How can a binder cover exposed aromatic rings without stranding the polar groups around them? Our target, a bacterial PARP-type domain-containing protein, offers aromatic side chains on strands, bordered by loops carrying amides and charges. Structures and binding effects here are computed, not measured, and may be mistaken.

The target: MTNNDGIQCWFCGTGIEKEDTQAVEVSLRNLWSNEDDPPKQYFWLHSVCALEKLQGKGPKLDLDVFTDSR

The starting binder, a nanobody and our first running best: QVQLQESGGGLVQAGGSLRLSCAASERISSNFIVGWFRQGPGKEREFAAAIFWAFDPTYYADSVKGRFTISRDNDKNTVYLQMNSLKPDDTAVYYCAATNPGNGMVYTFESSMDYWGQGTQVTVSS

A model of the two together, with the target as the first chain:
Amino acid sequence: MTNNDGIQCWFCGTGIEKEDTQAVEVSLRNLWSNEDDPPKQYFWLHSVCALEKLQGKGPKLDLDVFTDSR
Amino acid sequence: QVQLQESGGGLVQAGGSLRLSCAASERISSNFIVGWFRQGPGKEREFAAAIFWAFDPTYYADSVKGRFTISRDNDKNTVYLQMNSLKPDDTAVYYCAATNPGNGMVYTFESSMDYWGQGTQVTVSS
């Protein structure tokens, strides 16, 4: 059974459900661009996929900032 | 094949408003993204706004954010662009376009669109 009931997660290819309240949108732009309205690439991720795959050498992602913000 | 047709363009004074419509020739798949693009005199075509066909996220170029609103009516197979507080720099041919983003990636909206309308002229006089 194929689950296409949502925006597809770029990492795993399955749909992102509304119950994943910490799911994220990622946009990338060139770090050095000074343009107004720079070109961007977009992809969308499950919260679990983001936390698992986006691991750098610095502090870990904190997705609570997106859902606890006022 | 999906065909897109824009309407609603015209001549308007600065500060005025227009609403563009983009009608699709057949039912659009839920994962499609529909966007508006514009090409001013002597300029390259540029992104203005985009919306998912079946979901709520919307996207705007910085130059139109706060003045333009993209929306949709799925029953009418139509996407709208409400343009308020129009400026002479908004003068352009406005194009509707659509794509299915595949595996959840959009490189740039401009480069990702598979289907394009014919365009509608918007002219904003001072």
């Amino acid at each position: 059974m194929t689950n296409n009931d949502g925006i597809q997660c770029w990492f795993c290819g399955t749909g992102i459900e509304k119950e994943d309240t910490q799911a994220v949108e990622v946009s990338l732009r060139n770090l050095w661009s000074n343009e107004d309205d720079p070109p961007k690439q977009y992809f969308w991720l499950h919260s679990v996929c983001a936390l698992e795959k986006l691991q750098g050498k610095g502090p870990k992602l904190d997705l609570d900032v997106f859902t606890d913000s006022r | 094949q999906v065909q897109l047709q824009e309407s609603g363009g015209g001549l308007v004074q600065a500060g005025g408003s227009l609403r563009l419509s983009c009608a699709a020739s057949e039912r659009i798949s839920s994962n499609f993204i529909v966007g508006w693009f514009r090409q001013g005199p002597g300029k390259e075509r540029e992104f203005a706004a985009a919306i998912f066909w079946a979901f709520d996220p919307t996207y705007y170029a910085d130059s139109v954010k706060g003045r333009f609103t993209i929306s949709r009516d799925n029953d009418k197979n139509t996407v709208y662009l409400q343009m308020n507080s129009l400026k002479p720099d908004d003068t352009a041919v406005y194009y509707c376009a659509a794509t299915n983003p595949g595996n959840g990636m959009v490189y740039t909206f401009e480069s990702s669109m598979d289907y394009w309308g014919q365009g509608t002229q918007v002219t904003v006089s001072s």

Numbering is sequential along each chain, without an antibody scheme. Every substitution is in the binder, and each step is made on, and compared with, the running best.

## Step 1

We introduce phenylalanine 55 to glycine, tyrosine 107 to threonine and phenylalanine 109 to glycine. These rings touch target Gly6 and Ile7, Gln41, and Tyr42, respectively. What happens to binding?

Result: Predicted binding decreases, and no reliable pose emerges. Removing these rings together probably sacrifices too much buried surface.

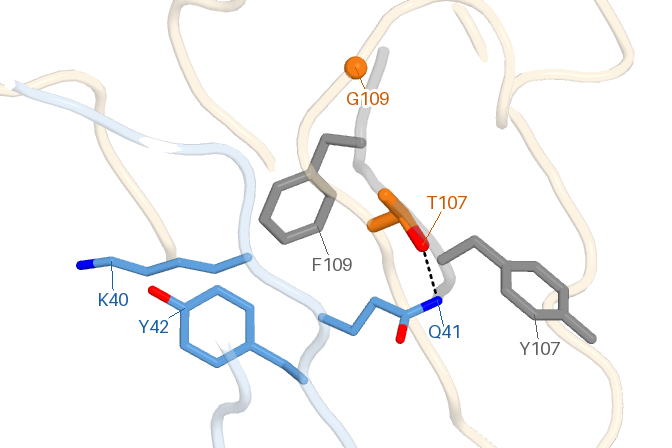
Binder tyrosine 107 to threonine and phenylalanine 109 to glycine, with old side chains gray, new ones orange and target Lys40, Gln41 and Tyr42 blue. These views use one predicted model apiece and draw its polar contacts as dashes; the discussion ignores those that don't recur across predictions.

## Step 2

Would isoleucine 33 to valine, phenylalanine 55 to leucine and tyrosine 59 to phenylalanine disrupt binding? Binder Ile33 grazes target Trp44, binder Phe55 covers target Gly6 and Ile7, and binder Tyr59 hydrogen-bonds to target Glu25 and Trp44.

Result: Yes, severely, the prediction says, leaving the pose uncertain. Even conservative substitutions remove chemistry, here a flat ring and a hydroxyl.

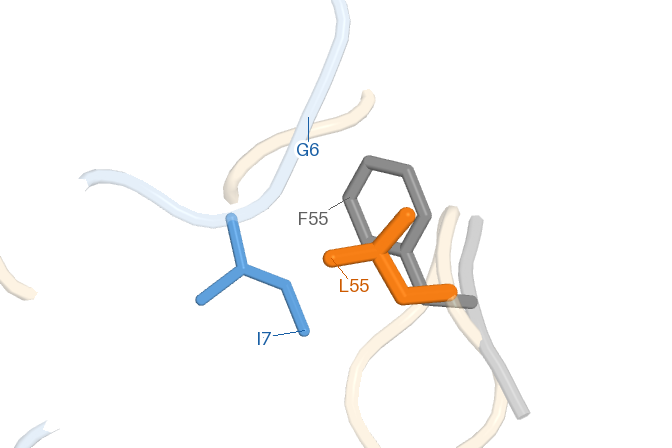
Phenylalanine 55 to leucine, overlaid on the earlier pose near target Gly6 and Ile7.

## Step 3

Suppose we make asparagine 31 to lysine, tyrosine 59 to tryptophan and tyrosine 107 to lysine. The asparagine brushes target Asn4 and Gly6, while the tyrosines meet target Glu25 and Gln41, respectively. What would happen?

Result: Binding would probably weaken. No dependable pose appears, perhaps because the lysines lack well-placed acidic partners.

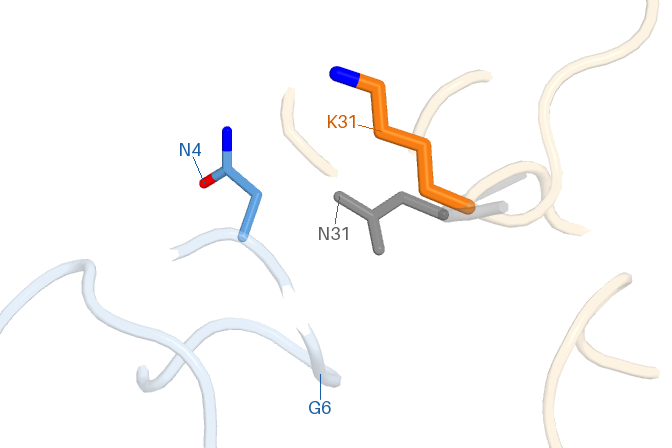
Asparagine 31 to lysine, overlaid on the earlier pose near target Asn4 and Gly6.

## Step 4

Next come phenylalanine 52 to serine and asparagine 103 to leucine. The ring rests on target Ile7 and Trp44, and the amide skims target Gln8, Cys9 and Trp10. How does binding respond?

Result: Predicted binding falls, with no settled pose. Serine probably cannot cover that hydrophobic patch, though leucine may share responsibility.

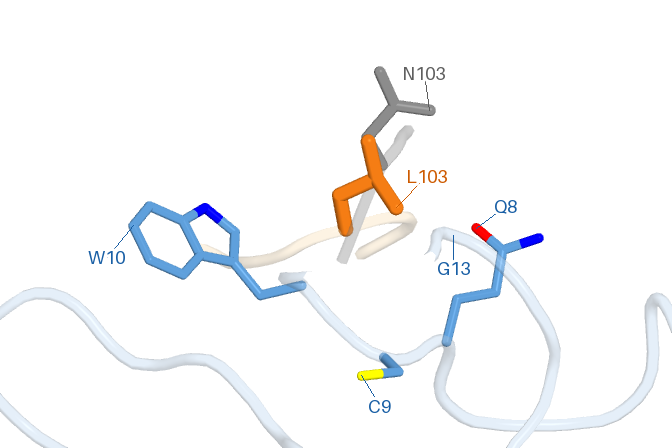
Asparagine 103 to leucine beside target Gln8, Cys9 and Trp10.

## Step 5

Would phenylalanine 55 to leucine and valine 106 to phenylalanine disrupt binding? Binder Phe55 covers target Gly6 and Ile7. Binder Val106, in CDR3, pairs backbones with target Tyr42 and touches target Trp44.

Result: Yes, modelled binding drops sharply, and placement is unreliable. A ring at 106 may crowd the backbone pairing, but the leucine confounds that reading.

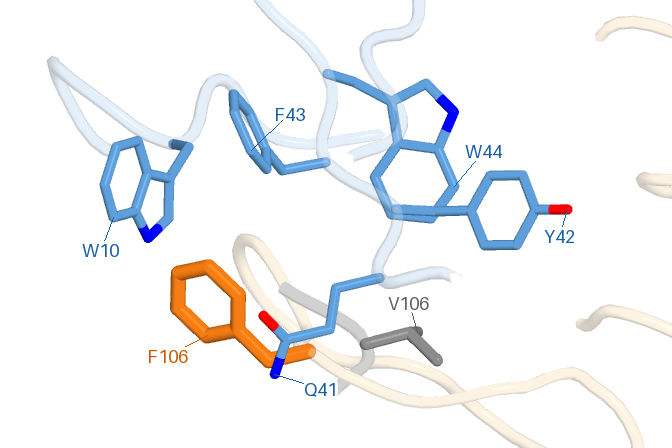
Valine 106 to phenylalanine beside target Tyr42, Phe43 and Trp44.

## Step 6

Suppose we try asparagine 31 to arginine, at the light contact with target Asn4 and Gly6, and valine 106 to threonine, against target Trp44. What would follow?

Result: Binding would probably weaken greatly, and no convincing pose forms. Threonine keeps valine's shape but may bury a hydroxyl where carbon fits better.

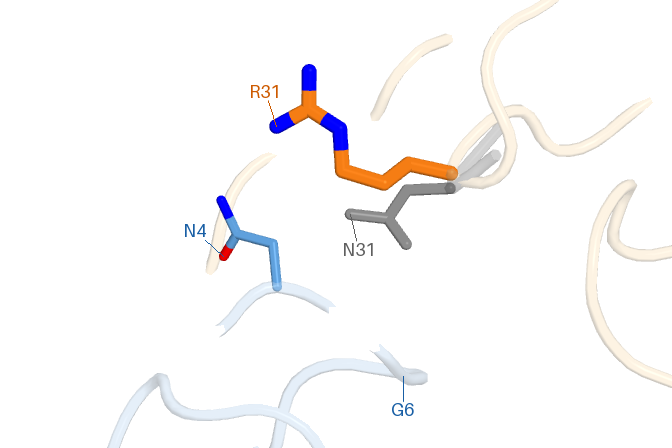
Asparagine 31 to arginine, overlaid on the earlier pose near target Asn4 and Gly6.

## Step 7

We introduce phenylalanine 55 to tryptophan, tyrosine 59 to arginine and tyrosine 107 to tryptophan. The old rings meet target Ile7, Glu25 and Gln41, respectively. What happens to binding?

Result: It is predicted to decrease, without a trustworthy pose. Arginine could in principle pair with target Glu25, but the larger rings may not fit.

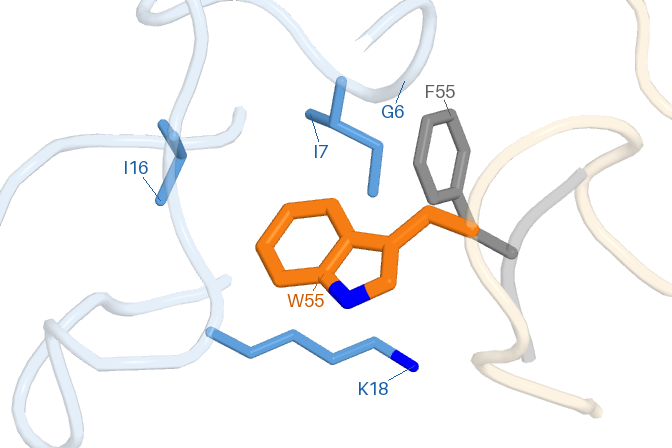
Phenylalanine 55 to tryptophan near target Gly6, Ile7 and Lys18.

## Step 8

Would phenylalanine 55 to glycine, asparagine 103 to glycine and methionine 105 to glycine disrupt binding? In order, they cover target Ile7, graze target Trp10, and nestle against target Trp10 and Phe43.

Result: Yes, predicted binding suffers badly, and the pose is unresolved. Glycine offers no hydrophobic side chain and probably loosens both CDR2 and CDR3.

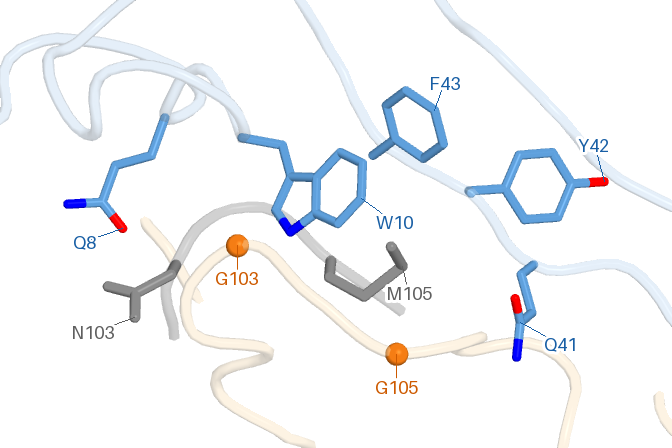
Methionine 105 and asparagine 103 to glycine, overlaid on the earlier pose near target Trp10 and Phe43.

## Step 9

Suppose we make asparagine 31 to glutamine, phenylalanine 55 to aspartate and tyrosine 59 to phenylalanine, changing contacts with target Asn4, Ile7 and Glu25, respectively. What would happen?

Result: Binding would likely be far weaker. With no credible pose, we can only suspect the cost of placing a charge against target Ile7.

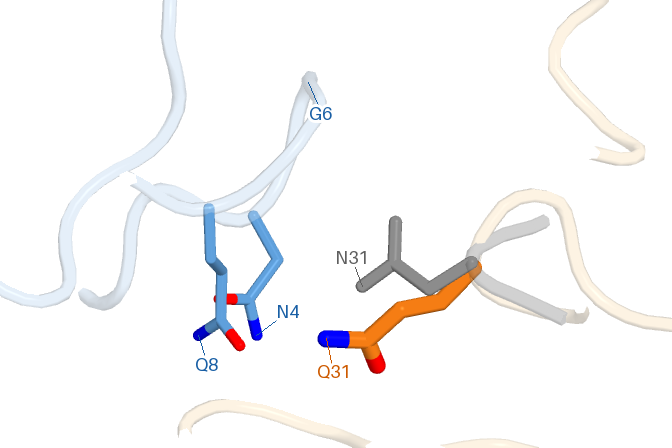
Asparagine 31 to glutamine, overlaid on the earlier pose near target Asn4 and Gly6.

## Step 10

Now come proline 101 to threonine, tyrosine 107 to threonine and glutamate 110 to arginine, all in CDR3. Only the tyrosine has a steady partner, target Gln41, held through backbone and side chain. What happens to binding?

Result: Predicted binding increases, and this becomes the running best. Binder Thr101 grazes target Gln8, binder Thr107 only brushes target Lys40 and Gln41, and binder Arg110 stays clear. However, binder Gly104 gains a backbone hydrogen bond with target Trp44, and binder Met105 reaches target Gln41. The loop may settle better against the strand, though no single substitution earns the credit.

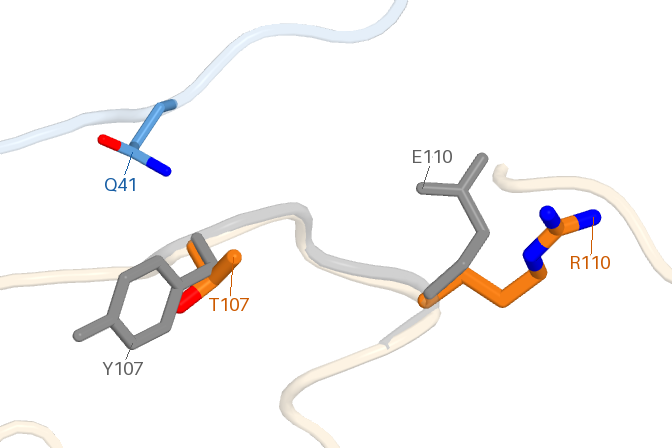
Tyrosine 107 to threonine and glutamate 110 to arginine, with target Gln41.

## Step 11

Would glycine 104 to tyrosine, methionine 105 to tryptophan and threonine 108 to alanine disrupt binding? The glycine bonds to target Trp44's backbone, the methionine meets target Trp10, Gln41 and Phe43, and the threonine skims target Pro39 and Lys40.

Result: Yes, computed binding deteriorates sharply, with no firm pose. Adjacent large rings may overfill the space.

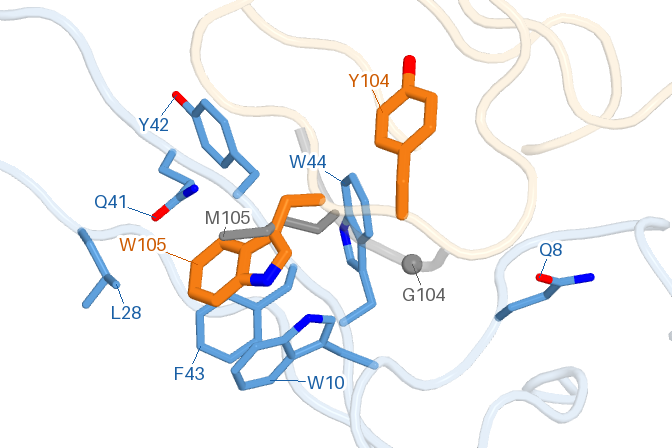
Methionine 105 to tryptophan and glycine 104 to tyrosine near target Trp10, Phe43 and Trp44.

## Step 12

Suppose we make phenylalanine 52 to tryptophan and glycine 104 to tryptophan. Both old residues meet target Trp44, through ring and backbone respectively. What would happen?

Result: Binding would probably weaken drastically, and placement is uncertain. The bulky indoles might compete for room.

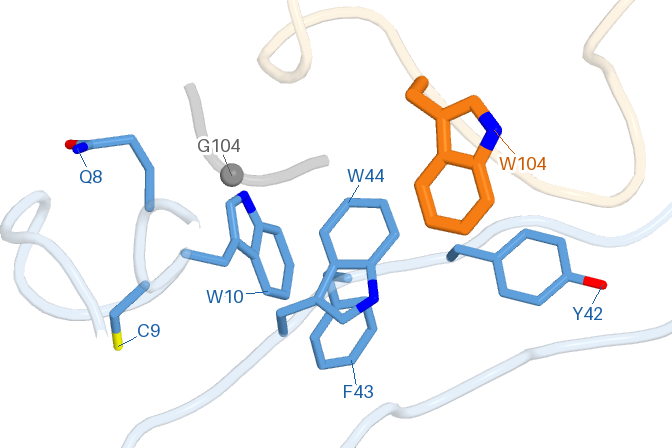
Glycine 104 to tryptophan, overlaid on the earlier pose near target Trp10 and Trp44.

## Step 13

We introduce phenylalanine 55 to isoleucine, glycine 104 to isoleucine and threonine 108 to aspartate, altering contacts with target Ile7, Trp44 and Lys40, respectively. How does binding respond?

Result: Predicted binding falls steeply, without a reliable pose. Branched isoleucine may poorly replace either a flat ring or a flexible glycine.

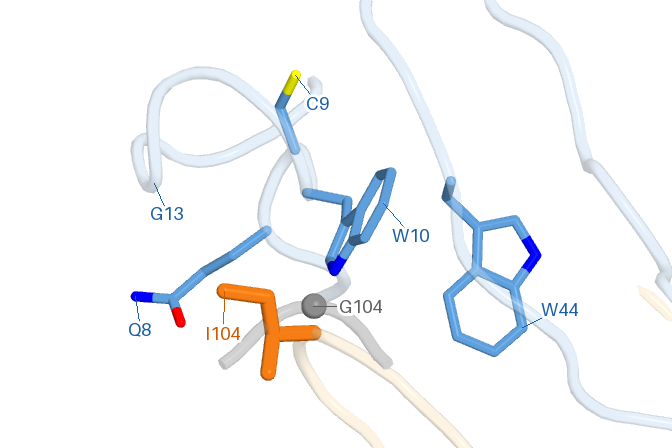
Glycine 104 to isoleucine near target Gln8, Trp10 and Trp44.

## Step 14

Would isoleucine 28 to leucine, asparagine 103 to glycine and phenylalanine 109 to glycine disrupt binding? The isoleucine has no steady partner, the asparagine grazes target Trp10, and the ring lies on target Tyr42.

Result: No, predicted binding improves, giving a new running best. Binder Gly103 pairs backbones with target Gln8, perhaps because glycine permits a closer approach. Binder Leu28 stays clear, and binder Gly109 merely brushes target Pro39. In the binder's framework, Ala61 and Ser63 engage target Asp37, and Asp62 forms a salt bridge with target Lys40. These gains apparently outweigh losses, including binder Phe55's contact with target Ile7 and binder Tyr59's bond to target Trp44.

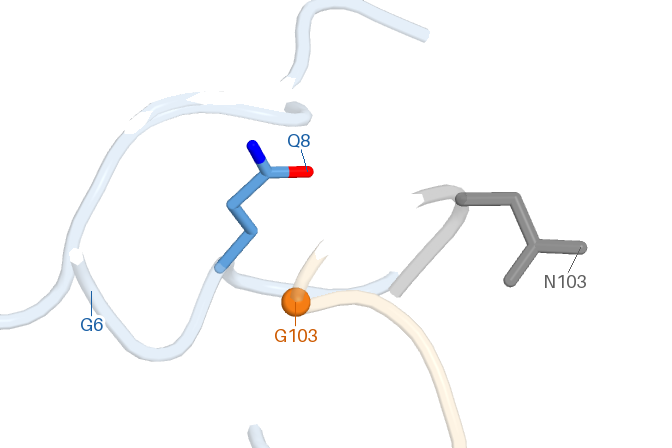
Asparagine 103 to glycine near target Gly6 and Gln8, with the old binder overlaid on the new pose.

## Step 15

Suppose we make asparagine 31 to glutamine, tyrosine 59 to leucine and glycine 104 to phenylalanine. The asparagine now bonds to target Asn4's backbone, the tyrosine bonds to target Glu25, and the glycine only skims target Trp10, Phe43 and Trp44. What would happen?

Result: Binding would likely improve, and all three are carried forward. Binder Phe104 lies against target Gln8, Cys9, Trp10 and Gly13, and binder Phe55 regains target Ile7. Binder Gln31 and Leu59 give up those hydrogen bonds, so added packing plausibly compensates. Why did bulk at 104 fare badly before? Those side chains and their companions differed, and the loop has since changed.

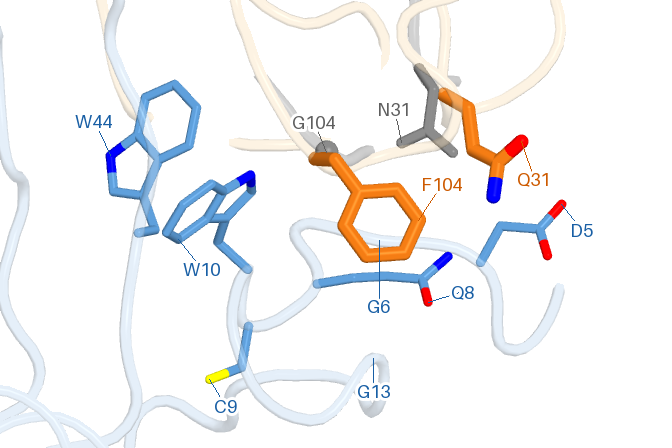
Glycine 104 to phenylalanine and asparagine 31 to glutamine near target Gly6, Gln8, Trp10 and Gly13.

## Step 16

Next come phenylalanine 55 to glycine, phenylalanine 104 to glycine and methionine 105 to proline. The rings cover target Asp5 to Ile7 and the patch around target Cys9, and the methionine meets target Trp10, Gln41 and Phe43. What happens to binding?

Result: Predicted binding decreases greatly. Proline retains methionine's partners, but both glycines lose touch with the target, suggesting that the rings matter. Binder Thr107 also loses its packing against target Gln41.

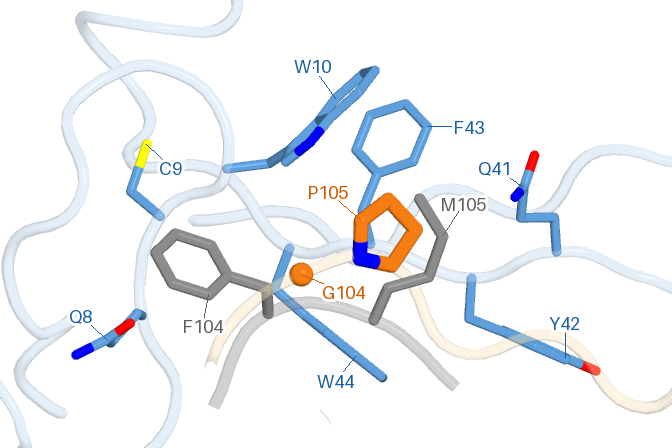
Methionine 105 to proline and phenylalanine 104 to glycine near target Trp10, Gln41 and Phe43.

## Step 17

Would phenylalanine 52 to tryptophan, glycine 103 to lysine and valine 106 to leucine disrupt binding? The ring and valine both touch target Trp44, and the glycine pairs with target Gln8's backbone.

Result: Yes, modelled binding is far poorer, with no dependable pose. Each side chain grows, possibly pushing paired backbones apart.

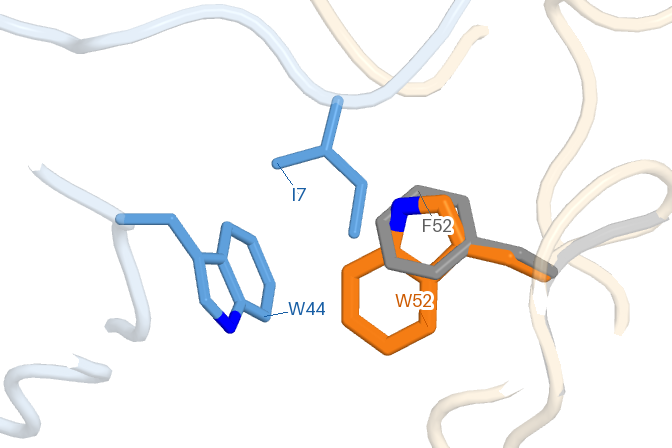
Phenylalanine 52 to tryptophan, overlaid on the earlier pose near target Ile7 and Trp44.

## Step 18

Suppose we make leucine 59 to tyrosine and glycine 109 to serine. The leucine rests on target Tyr42, and the glycine grazes target Pro39. What would happen?

Result: Binding would likely improve, and both substitutions stay. Binder Tyr59 restores the hydrogen bond to target Glu25 while still touching target Tyr42, a plausible advantage over leucine. Binder Ser109 only brushes target Pro39. Elsewhere, binder Gln31 bonds to target Gly6's backbone and binder Val106 packs against target Tyr42, although binder Phe104 slips off target Cys9 and Trp10.

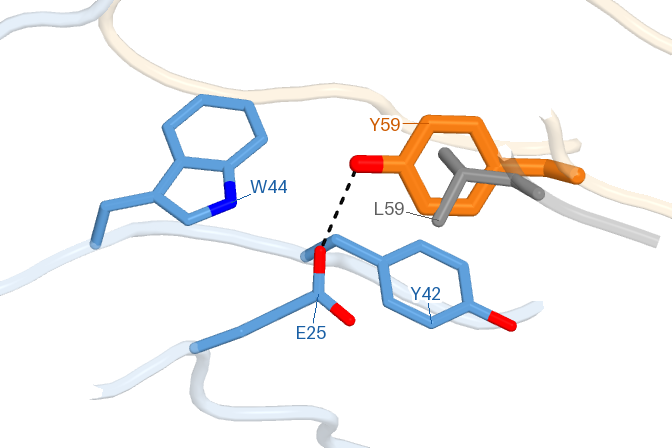
Leucine 59 to tyrosine beside target Glu25, Tyr42 and Trp44.

## What this target wants

Step 18 gives the overall best design, with a confidently modelled interface and far better predicted binding than the start.

Its sequence: QVQLQESGGGLVQAGGSLRLSCAASERLSSQFIVGWFRQGPGKEREFAAAIFWAFDPTYYADSVKGRFTISRDNDKNTVYLQMNSLKPDDTAVYYCAATNTGGFMVTTSRSSMDYWGQGTQVTVSS

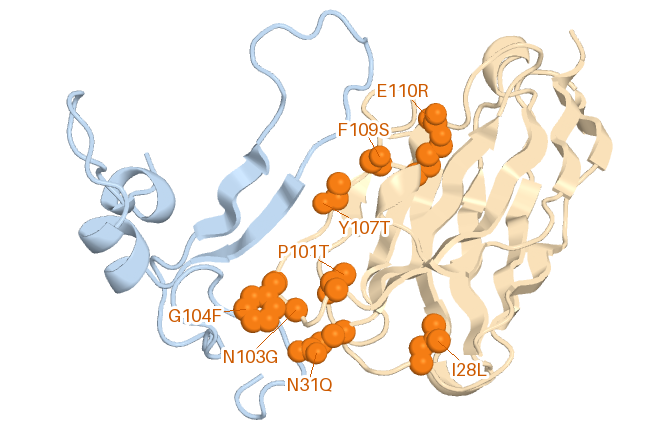
The final complex, target pale blue and binder pale orange, with side chains that differ from the start as orange spheres.

The predictions favor a CDR3 held by backbone hydrogen bonds, with binder Gly103, Val106 and Thr108 pairing with target Gln8, Tyr42 and Lys40. They favor moderate hydrophobic side chains at binder Met105 and Val106 against the target's aromatics, and binder phenylalanines at 52, 55 and 104 over target Trp44, Gly6 and Ile7, and Gln8 and Gly13, respectively.

Around that core, they favor neutral hydrogen-bonding groups: binder Tyr59 for target Glu25, binder Thr107 for target Gln41, binder Ser63 for target Asp37, and binder Ser30 and Gln31 for the backbone of target Asn4 to Gly6.

They disfavor replacing binder Phe52, Phe55 or Val106, introducing tryptophan at the interface, and placing positive charge at binder position 31. Because substitutions always come in groups, and several appear in both better and worse designs, these preferences remain inferences that depend on the surrounding residues.